Client: What is the target?

Consultant: It is a nucleoside 2-deoxyribosyltransferase from Planctomycetota, or possibly one domain of it.

Client: The target sequence is: MLHVYLAGAVRGTHGGWRDRIPRIDNVCFLHPGAAIPGPDPERRTELYGPADRLAVKRCDVLLAYCDRIEAGHGTAVEIGMAVALGKEVMIVCPSEETRYVWRFAVGCTPTVYSRLEDAIDVIRYAAGQVSGTARCAAT

My starting nanobody is: QVQLVESGGGLVQAGDSLRLSCAASGRTLFLTSEGWFRQAPGKERERVASISLLRGTTDYADSVKGRFTISRDNAKRTLYLQMNTLKPEDTAVYYCAARRGETRTYWGQGTQVTVSS

Predicted complex (target, then binder):
Amino acid sequence: MLHVYLAGAVRGTHGGWRDRIPRIDNVCFLHPGAAIPGPDPERRTELYGPADRLAVKRCDVLLAYCDRIEAGHGTAVEIGMAVALGKEVMIVCPSEETRYVWRFAVGCTPTVYSRLEDAIDVIRYAAGQVSGTARCAAT
Amino acid sequence: QVQLVESGGGLVQAGDSLRLSCAASGRTLFLTSEGWFRQAPGKERERVASISLLRGTTDYADSVKGRFTISRDNAKRTLYLQMNTLKPEDTAVYYCAARRGETRTYWGQGTQVTVSS
Repeated sequence: MLHVYLAGAVRGTHGGWRDRIPRIDNVCFLHPGAAIPGPDPERRTELYGPADRLAVKRCDVLLAYCDRIEAGHGTAVEIGMAVALGKEVMIVCPSEETRYVWRFAVGCTPTVYSRLEDAIDVIRYAAGQVSGTARCAAT
Repeated sequence: QVQLVESGGGLVQAGDSLRLSCAASGRTLFLTSEGWFRQAPGKERERVASISLLRGTTDYADSVKGRFTISRDNAKRTLYLQMNTLKPEDTAVYYCAARRGETRTYWGQGTQVTVSS
């Protein structure tokens, strides 16, 4: 089972990118705050940081969708953690402007794409090469 | 993070066959394509053959079509180039290459192939 942490916008007009990610056999997608149940997640900020850090530690791959020009500090922190932990870090910058804005993070990994679909194709192929029967610990 | 090691080069006569191998190690799971390049003295490095790991498709330079075959053993993470009907013009240093993402290429150290007439 390949564990893939999804870093990027969660809310607003930029949050819709996650809907473009298909279900993939042998892949468990981990989301920001997925391990913290309950209502009103914004009021539990002191728990979300540690939970997201744990999810980054558990992942094999961090996939970052870097489509924001003026925001994304949480994503940048998660990229930095994943790089420091020796995780496979995949960054998608969908425009030349985002590629420039995110240039420091881009410099930290060889695995950079302009299209989300291309990164997903690589993840699907990689998951087909990995043996495992462990169930996804969703949510 | 990826190391590529070529082997199988040497001195052969025109018309002979030779098989090159390239062993990949390190963080290879997310490589997307592999290939062979060559560089003759005083010339630019040129693509010889490539294979897409995602699609399994192969591509060849016109000068080697029908004579060279690229293949890969996925379990061994080893890329091969079978070179048949070698010509003196095939004399070069042959490099294994692998790609990750859109921009990163990893290279081996090269192996010399010399074809005498």

Where does it sit?

Consultant: It is modelled against the target's strand residues Val61, Glu88 and Met90, the loop from Pro110 to Ser114, and the helix carrying Val122, Tyr125 and Ala126. Numbering runs sequentially along each chain, with no antibody scheme. All the structures and binding effects here come from computation, not measurement.

Client: Does binding survive the substitution T103Y intact?

Consultant: Yes, and it is predicted to improve greatly. In CDR3, Thr103 only grazes the target's Arg99 and Pro110, whereas tyrosine packs against its Arg99 and Val112. The broad ring probably covers surface that threonine cannot reach. The binder's Arg100 also gains a hydrogen bond to target Thr111. This candidate becomes the current lead.

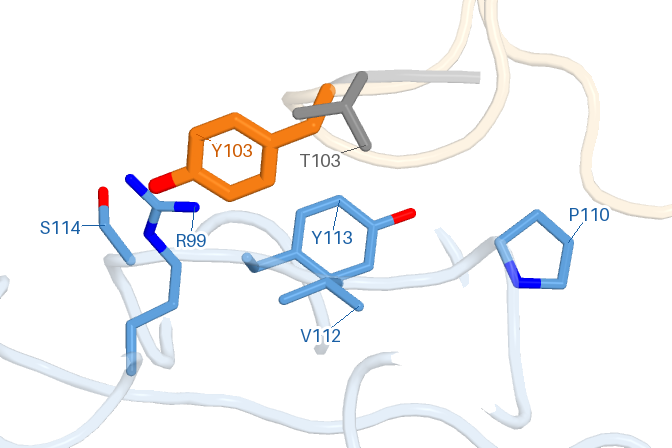
T103Y near target Arg99, Pro110 and Val112, with the old side chain gray, the new one orange and target residues blue. Throughout, dashed lines are the polar contacts of just the one model drawn; the discussion ignores those that don't recur across predictions.

Client: Does R27K reduce the binder's affinity for the target?

Consultant: No, predicted affinity seems steady. Arg27 in CDR1 forms a salt bridge with target Glu88, while lysine keeps the charge but finds no stable contact. That bridge therefore looks dispensable here. With no gain, the current lead keeps arginine.

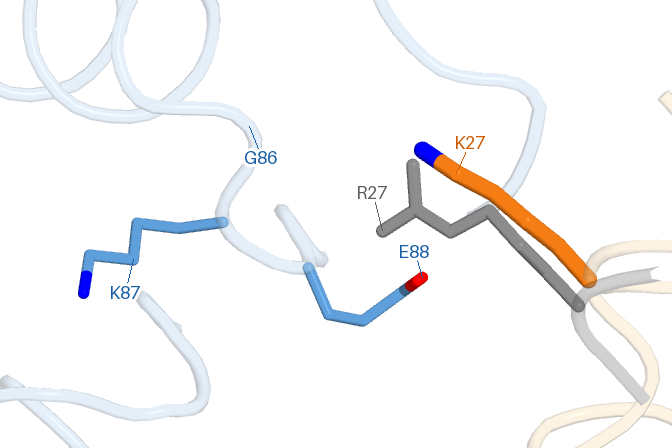
R27K beside target Gly86, Lys87 and Glu88.

Client: Imagine a candidate differing from the current lead only by R27V and Y106K. How would its affinity compare?

Consultant: It is predicted to be far lower, with no reliable placement on the target. Valine cannot form the salt bridge with target Glu88, and lysine replaces a CDR3 ring that brushes target Pro110. Since R27K loses the bridge harmlessly, that loss alone is an unlikely explanation. Neither substitution is kept.

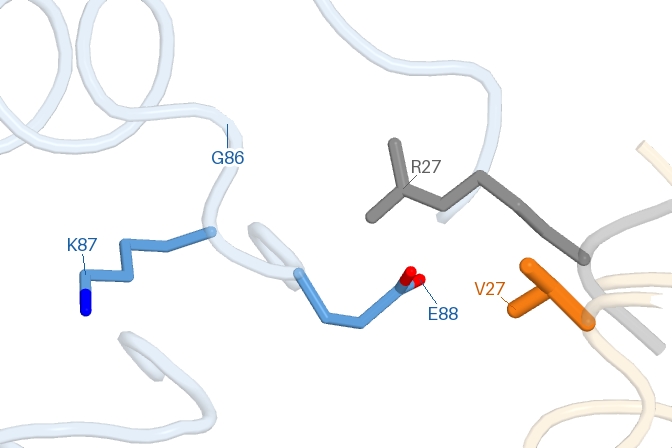
R27V beside target Gly86, Lys87 and Glu88.

Client: Would L54P with R100A improve, impair or maintain binding?

Consultant: The pair likely improves it, by prediction. In CDR2, Leu54 lies against target Val122 and Tyr125; proline lies against Asp121 and Val122, and may stiffen the loop. Ala100 in CDR3 gives up arginine's salt bridge to target Glu88 and hydrogen bond to Thr111, but still touches Pro110. The binder's Phe30 now reaches target Leu2, and its framework Asn74 hydrogen-bonds to target Tyr125. Neither substitution can take sole credit, and both enter the current lead.

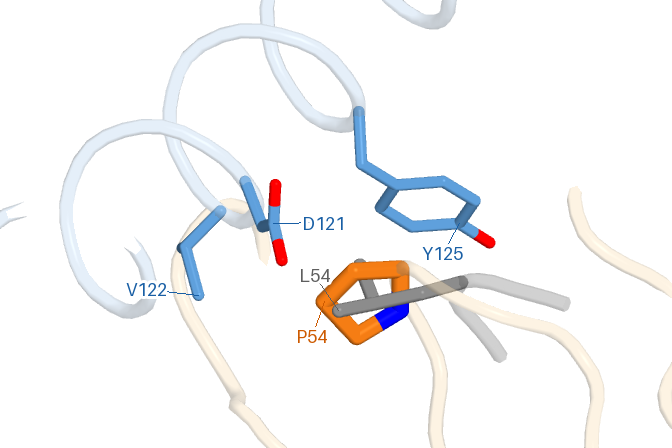
L54P against target Asp121, Val122 and Tyr125.

Client: Should the combination L29A, L53M and G101Y be avoided?

Consultant: Yes, predicted binding drops sharply, and no convincing pose emerges. In the current lead, Leu29 rests on target Ala126 and Gln129, Leu53 rests on Tyr125, and Gly101 skims the stretch from Pro110 to Tyr113. Alanine offers less packing surface, methionine is more flexible, and tyrosine may not fit where glycine does. Any could contribute, and none is kept.

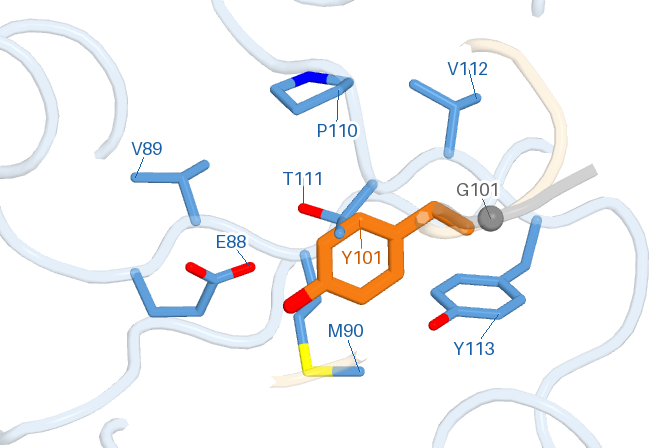
G101Y laid onto the earlier design's pose, near target Glu88, Met90 and Pro110 to Tyr113.

Client: Does binding hold up with F30L?

Consultant: Yes, it is predicted to stay about the same. Phe30 in CDR1 contacts target Leu2, Val61, Glu88, Val122 and Ala126. Leucine keeps Glu88 and Val122 and picks up Met90 and Thr111, while the binder's Leu29 trades target Gln129 for Glu88. This largely nonpolar patch seems to accept either side chain. The current lead is unchanged.

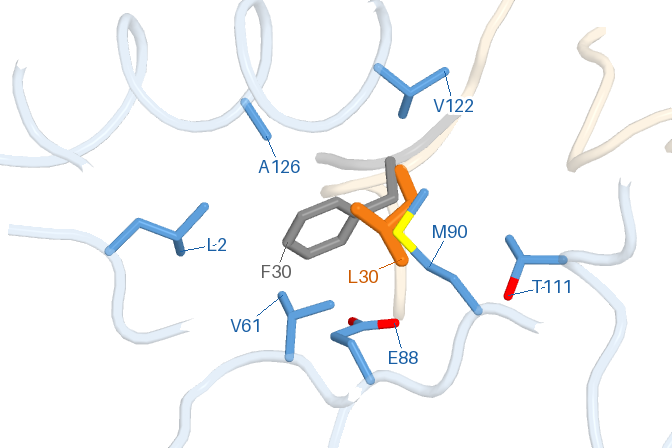
F30L among target Val61, Glu88, Met90, Thr111 and Val122.

Client: Do L31F and E102A together reduce affinity?

Consultant: Yes, predicted affinity falls steeply, with no dependable pose. Leu31 in CDR1 only brushes target Val122. Glu102 in CDR3 pairs backbone to backbone with target Val112, packs on Tyr113 and Ser114, and hydrogen-bonds to Ser114's backbone and side chain. Alanine would remove its side-chain contribution, a plausible cause, though the bulkier Phe31 may also matter. Both are dropped.

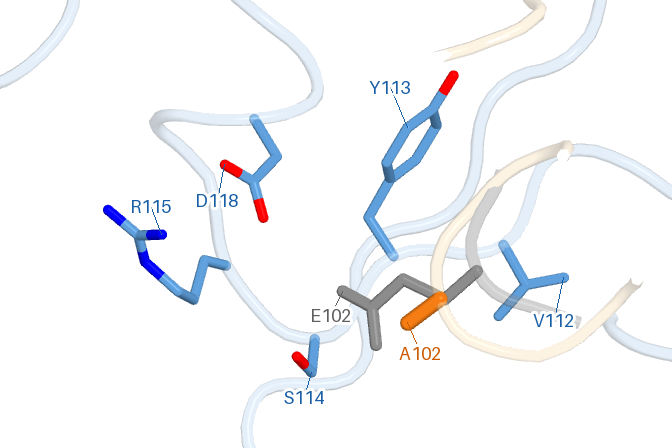
E102A beside target Val112, Tyr113, Ser114 and Asp118.

Client: How would a candidate with L31V, L53I and P54L compare?

Consultant: Its predicted affinity is lower. Val31 loses the faint touch on target Val122, Ile53 still meets Tyr125, and Leu54 adds Tyr125 to proline's contacts. Elsewhere, the binder's Arg55 loses a salt bridge to target Asp121, Leu29 leaves Gln129, and Phe30 swaps Leu2 for Met90, while Tyr106 settles on Pro110. This fits a benefit from proline without isolating it. The current lead stands.

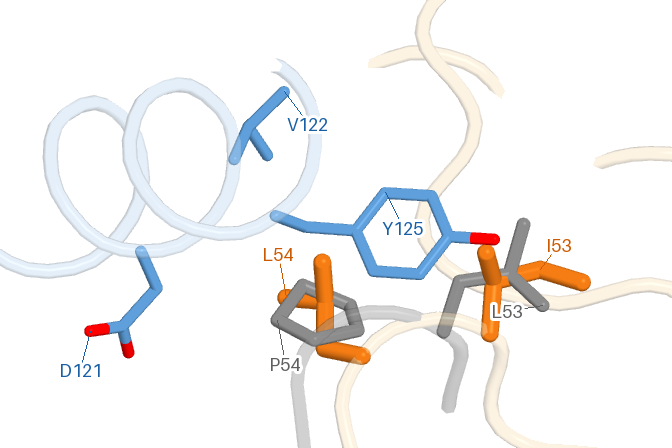
P54L and L53I against target Asp121, Val122 and Tyr125.

Client: What is your estimate for R99Q on the binder?

Consultant: It likely maintains predicted binding. Neither arginine nor glutamine at this CDR3 position holds a steady target contact, which may be why the charge matters little. The binder's Thr32 gains a hydrogen bond to target Tyr113 without evident benefit, and the substitution is not kept.

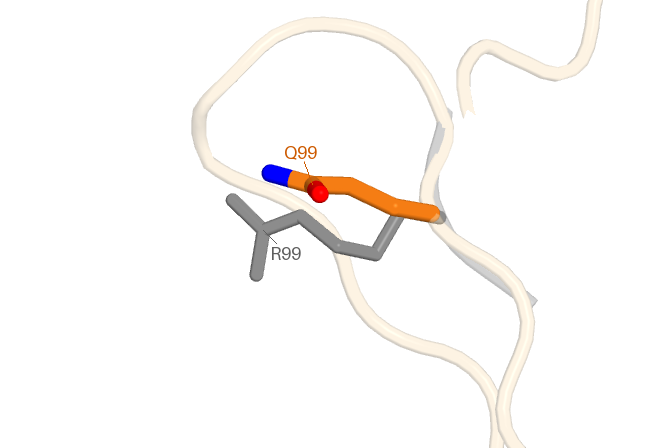
R99Q, with no target residue close enough to draw.

Client: Should I avoid F30P with L31I?

Consultant: Yes, predicted binding is far weaker, and the binder has no trustworthy placement. Proline probably cannot cover the patch around target Val61 and Val122 as Phe30 does, and it constrains the CDR1 backbone. Ile31 adds branching near the backbone where leucine just grazes target Val122. Their effects cannot be separated, and neither carries forward.

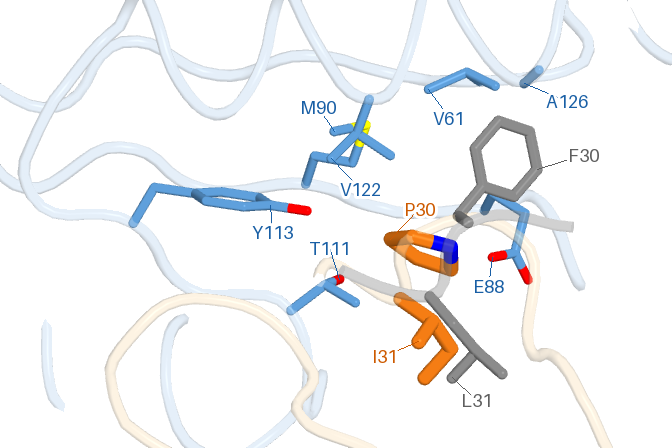
F30P and L31I near target Val61, Met90, Tyr113 and Val122.

Client: Does binding survive E34M?

Consultant: Yes, intact, according to the prediction. Neither glutamate nor methionine at this CDR1 position makes lasting contact with the target, so removing the charge seems to matter little. The current lead keeps Glu34.

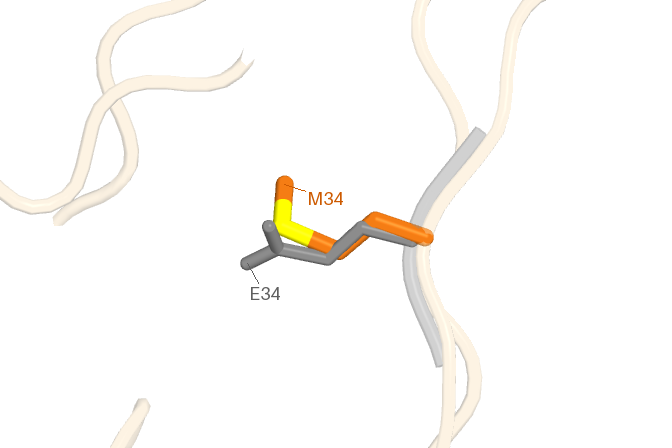
E34M, with no target residue near enough to show.

Client: Do F30L, S52N and R104T reduce affinity?

Consultant: No, predicted affinity seems to increase. Leu30 contacts target Val61, Glu88, Met90, Thr111 and Val122. Position 52 in CDR2 has no steady contact before or after. In CDR3, Thr104 keeps arginine's packing on target Pro110 and adds a hydrogen bond to its backbone. The binder's Pro54 also reaches target Tyr125, and Leu29 shifts from Gln129 to Glu88. F30L alone is neutral, so the new hydrogen bond is a plausible but unproven source of the gain. All three join the current lead.

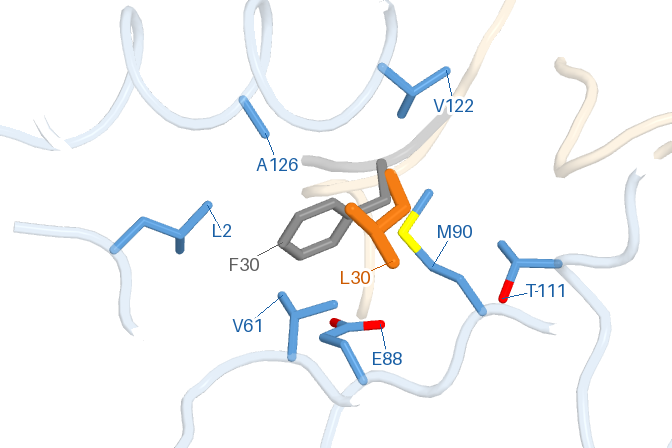
F30L against target Val61, Glu88, Met90, Thr111 and Val122.

Client: Imagine adding only G101K and Y106F. How would affinity compare?

Consultant: It is expected to be much lower, with no credible pose. Lysine puts a long, charged side chain where Gly101 runs alongside target Pro110 to Tyr113. Phenylalanine merely removes a hydroxyl from a ring that hardly touches target Pro110. Crowding at 101 is the likelier explanation, and both are left out.

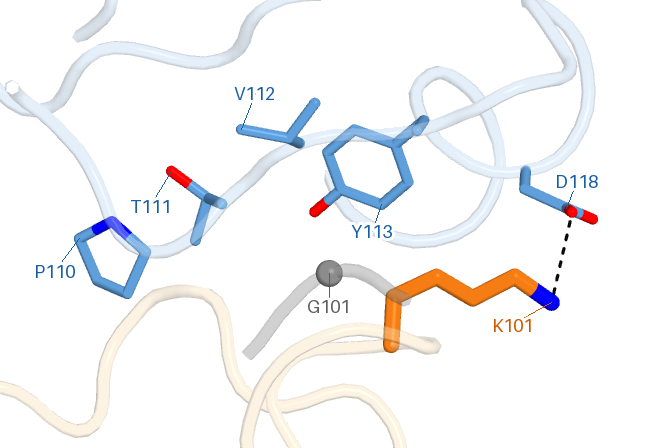
G101K beside target Pro110 to Tyr113 and Asp118.

Client: Would L30A, E102Y and T104I improve, impair or maintain binding?

Consultant: They likely impair it severely, and the prediction yields no settled pose. Alanine shrinks the side chain covering target Val61, Met90 and Val122. Tyrosine replaces the glutamate that bonds to target Ser114, and isoleucine lacks threonine's hydroxyl beside Pro110. Several contacts are at risk together, so no single cause stands out. None is kept.

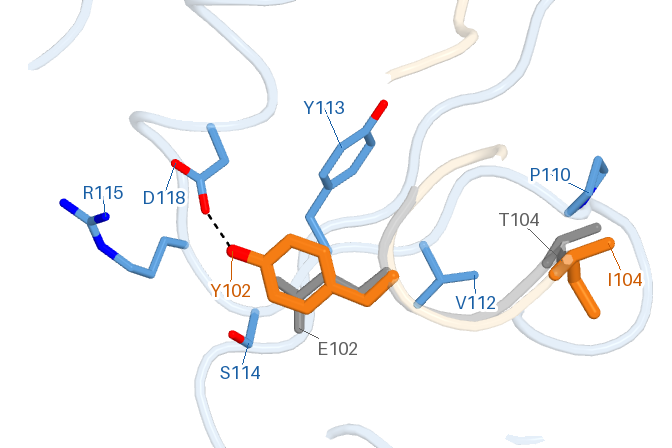
E102Y and T104I near target Pro110, Val112, Tyr113 and Ser114.

Client: Should R27N, T104M and Y106L be avoided?

Consultant: As a set, yes: predicted binding drops heavily. Asn27 hydrogen-bonds to and packs on target Glu88, but loses arginine's salt bridge and its bonds to the Gly86 and Lys87 backbone. Met104 touches target Pro110 without the hydrogen bond, and Leu106 loses its light contact there. The binder's Leu29 also leaves target Glu88, and Glu102 stops packing on Tyr113 and Ser114. Both CDR1 and CDR3 appear to loosen, so the current lead stays.

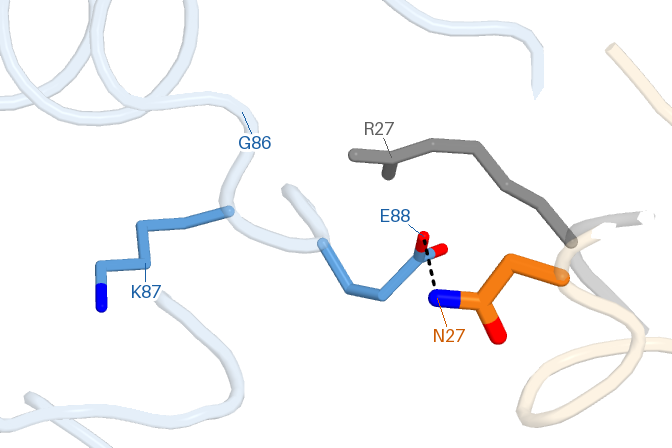
R27N beside target Gly86, Lys87 and Glu88.

Client: Does binding come through A100L intact?

Consultant: Yes, it is predicted to be roughly unchanged. Alanine touches target Pro110, and leucine reaches Thr111 as well. There seems to be room for the extra bulk but little reward, so Ala100 remains.

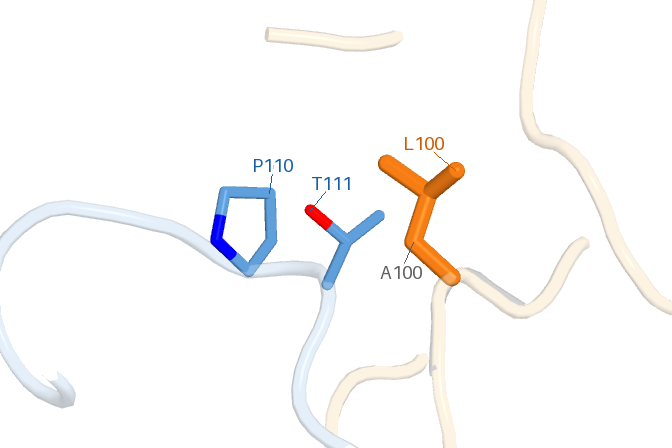
A100L next to target Pro110 and Thr111.

Client: Do L30M, T32H and G101S lower affinity?

Consultant: Yes, predicted affinity decreases greatly. Met30 keeps leucine's contacts except target Thr111, and His32 in CDR1 keeps Val122 but loses Tyr113. Ser101 packs on target Thr111 and Val112 and hydrogen-bonds to the Pro110 and Val112 backbone, yet the binder's Glu102 loses its backbone pairing with Val112. Arg27 also lets go of target Lys87, and Leu29 of Glu88. Serine's new bonds may come at the expense of that pairing. None is adopted.

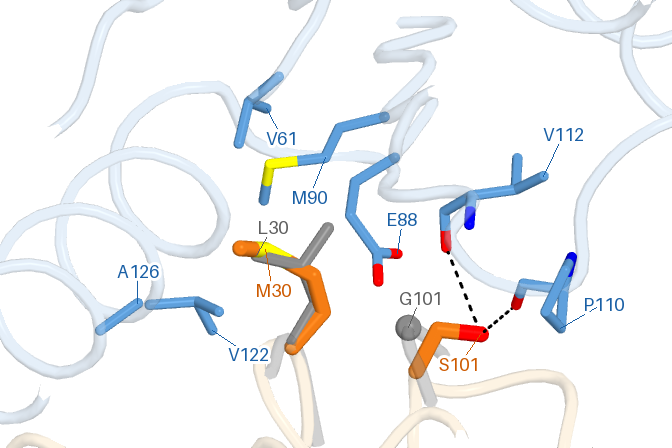
L30M and G101S near target Val61, Met90, Pro110, Val112 and Val122.

Client: How would a candidate with L30I, G101N and T104V compare?

Consultant: Its predicted affinity is far lower, and its placement is unreliable. Isoleucine reshapes the side chain facing target Val61 and Met90, asparagine adds bulk beside the Pro110 loop, and valine replaces threonine's hydroxyl with a methyl. Each might disturb the fit, and none is retained.

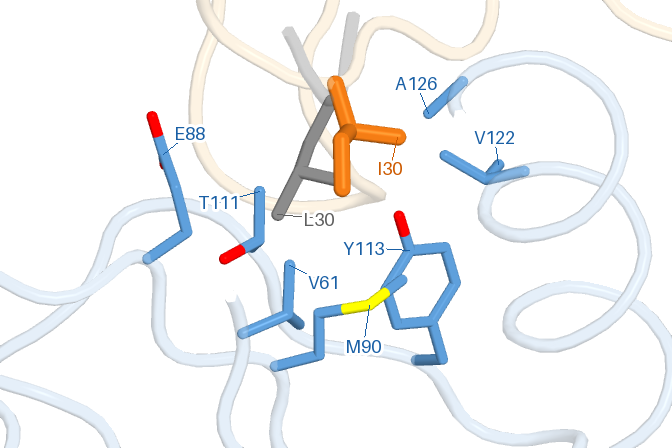
L30I laid onto the earlier design's pose, near target Val61, Glu88, Met90 and Val122.

Client: Which design is best overall?

Consultant: The current lead, carrying F30L, S52N, L54P, R100A, T103Y and R104T. It is predicted to bind far better than the start, with a confidently modelled interface.

Its sequence is: QVQLVESGGGLVQAGDSLRLSCAASGRTLLLTSEGWFRQAPGKERERVASINLPRGTTDYADSVKGRFTISRDNAKRTLYLQMNTLKPEDTAVYYCAARAGEYTTYWGQGTQVTVSS

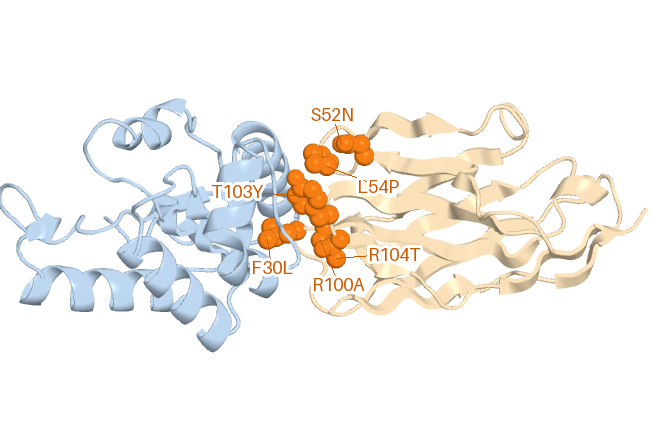
The whole final complex, with the target pale blue, the binder pale orange and side chains that differ from the start as orange spheres.

Client: What does this target want from a binder?

Consultant: The predictions favor a CDR3 fitted closely to the target's Pro110 to Ser114 loop. Tyrosine at binder position 103, against target Arg99 and Val112, is the only gain traced to one substitution. Around it they favor glycine at 101, glutamate at 102 bonding to target Val112 and Ser114, and threonine at 104 bonding to Pro110. Position 100 accepts alanine or leucine.

They also favor nonpolar packing: leucine or phenylalanine at binder position 30 over target Met90 and Val122, with Leu29, Thr32, Leu53 and Pro54 along the helix bearing Val122, Tyr125 and Ala126. Binder Arg27 reaches target Glu88, though lysine does about as well, and the substitutions at binder positions 34 and 99 change little.

They argue against adding a side chain at 101, replacing Glu102 or Tyr106, putting alanine or proline at 30, or trading Thr104 for a nonpolar residue. Those changes all come in combinations, so each is a caution rather than an isolated effect.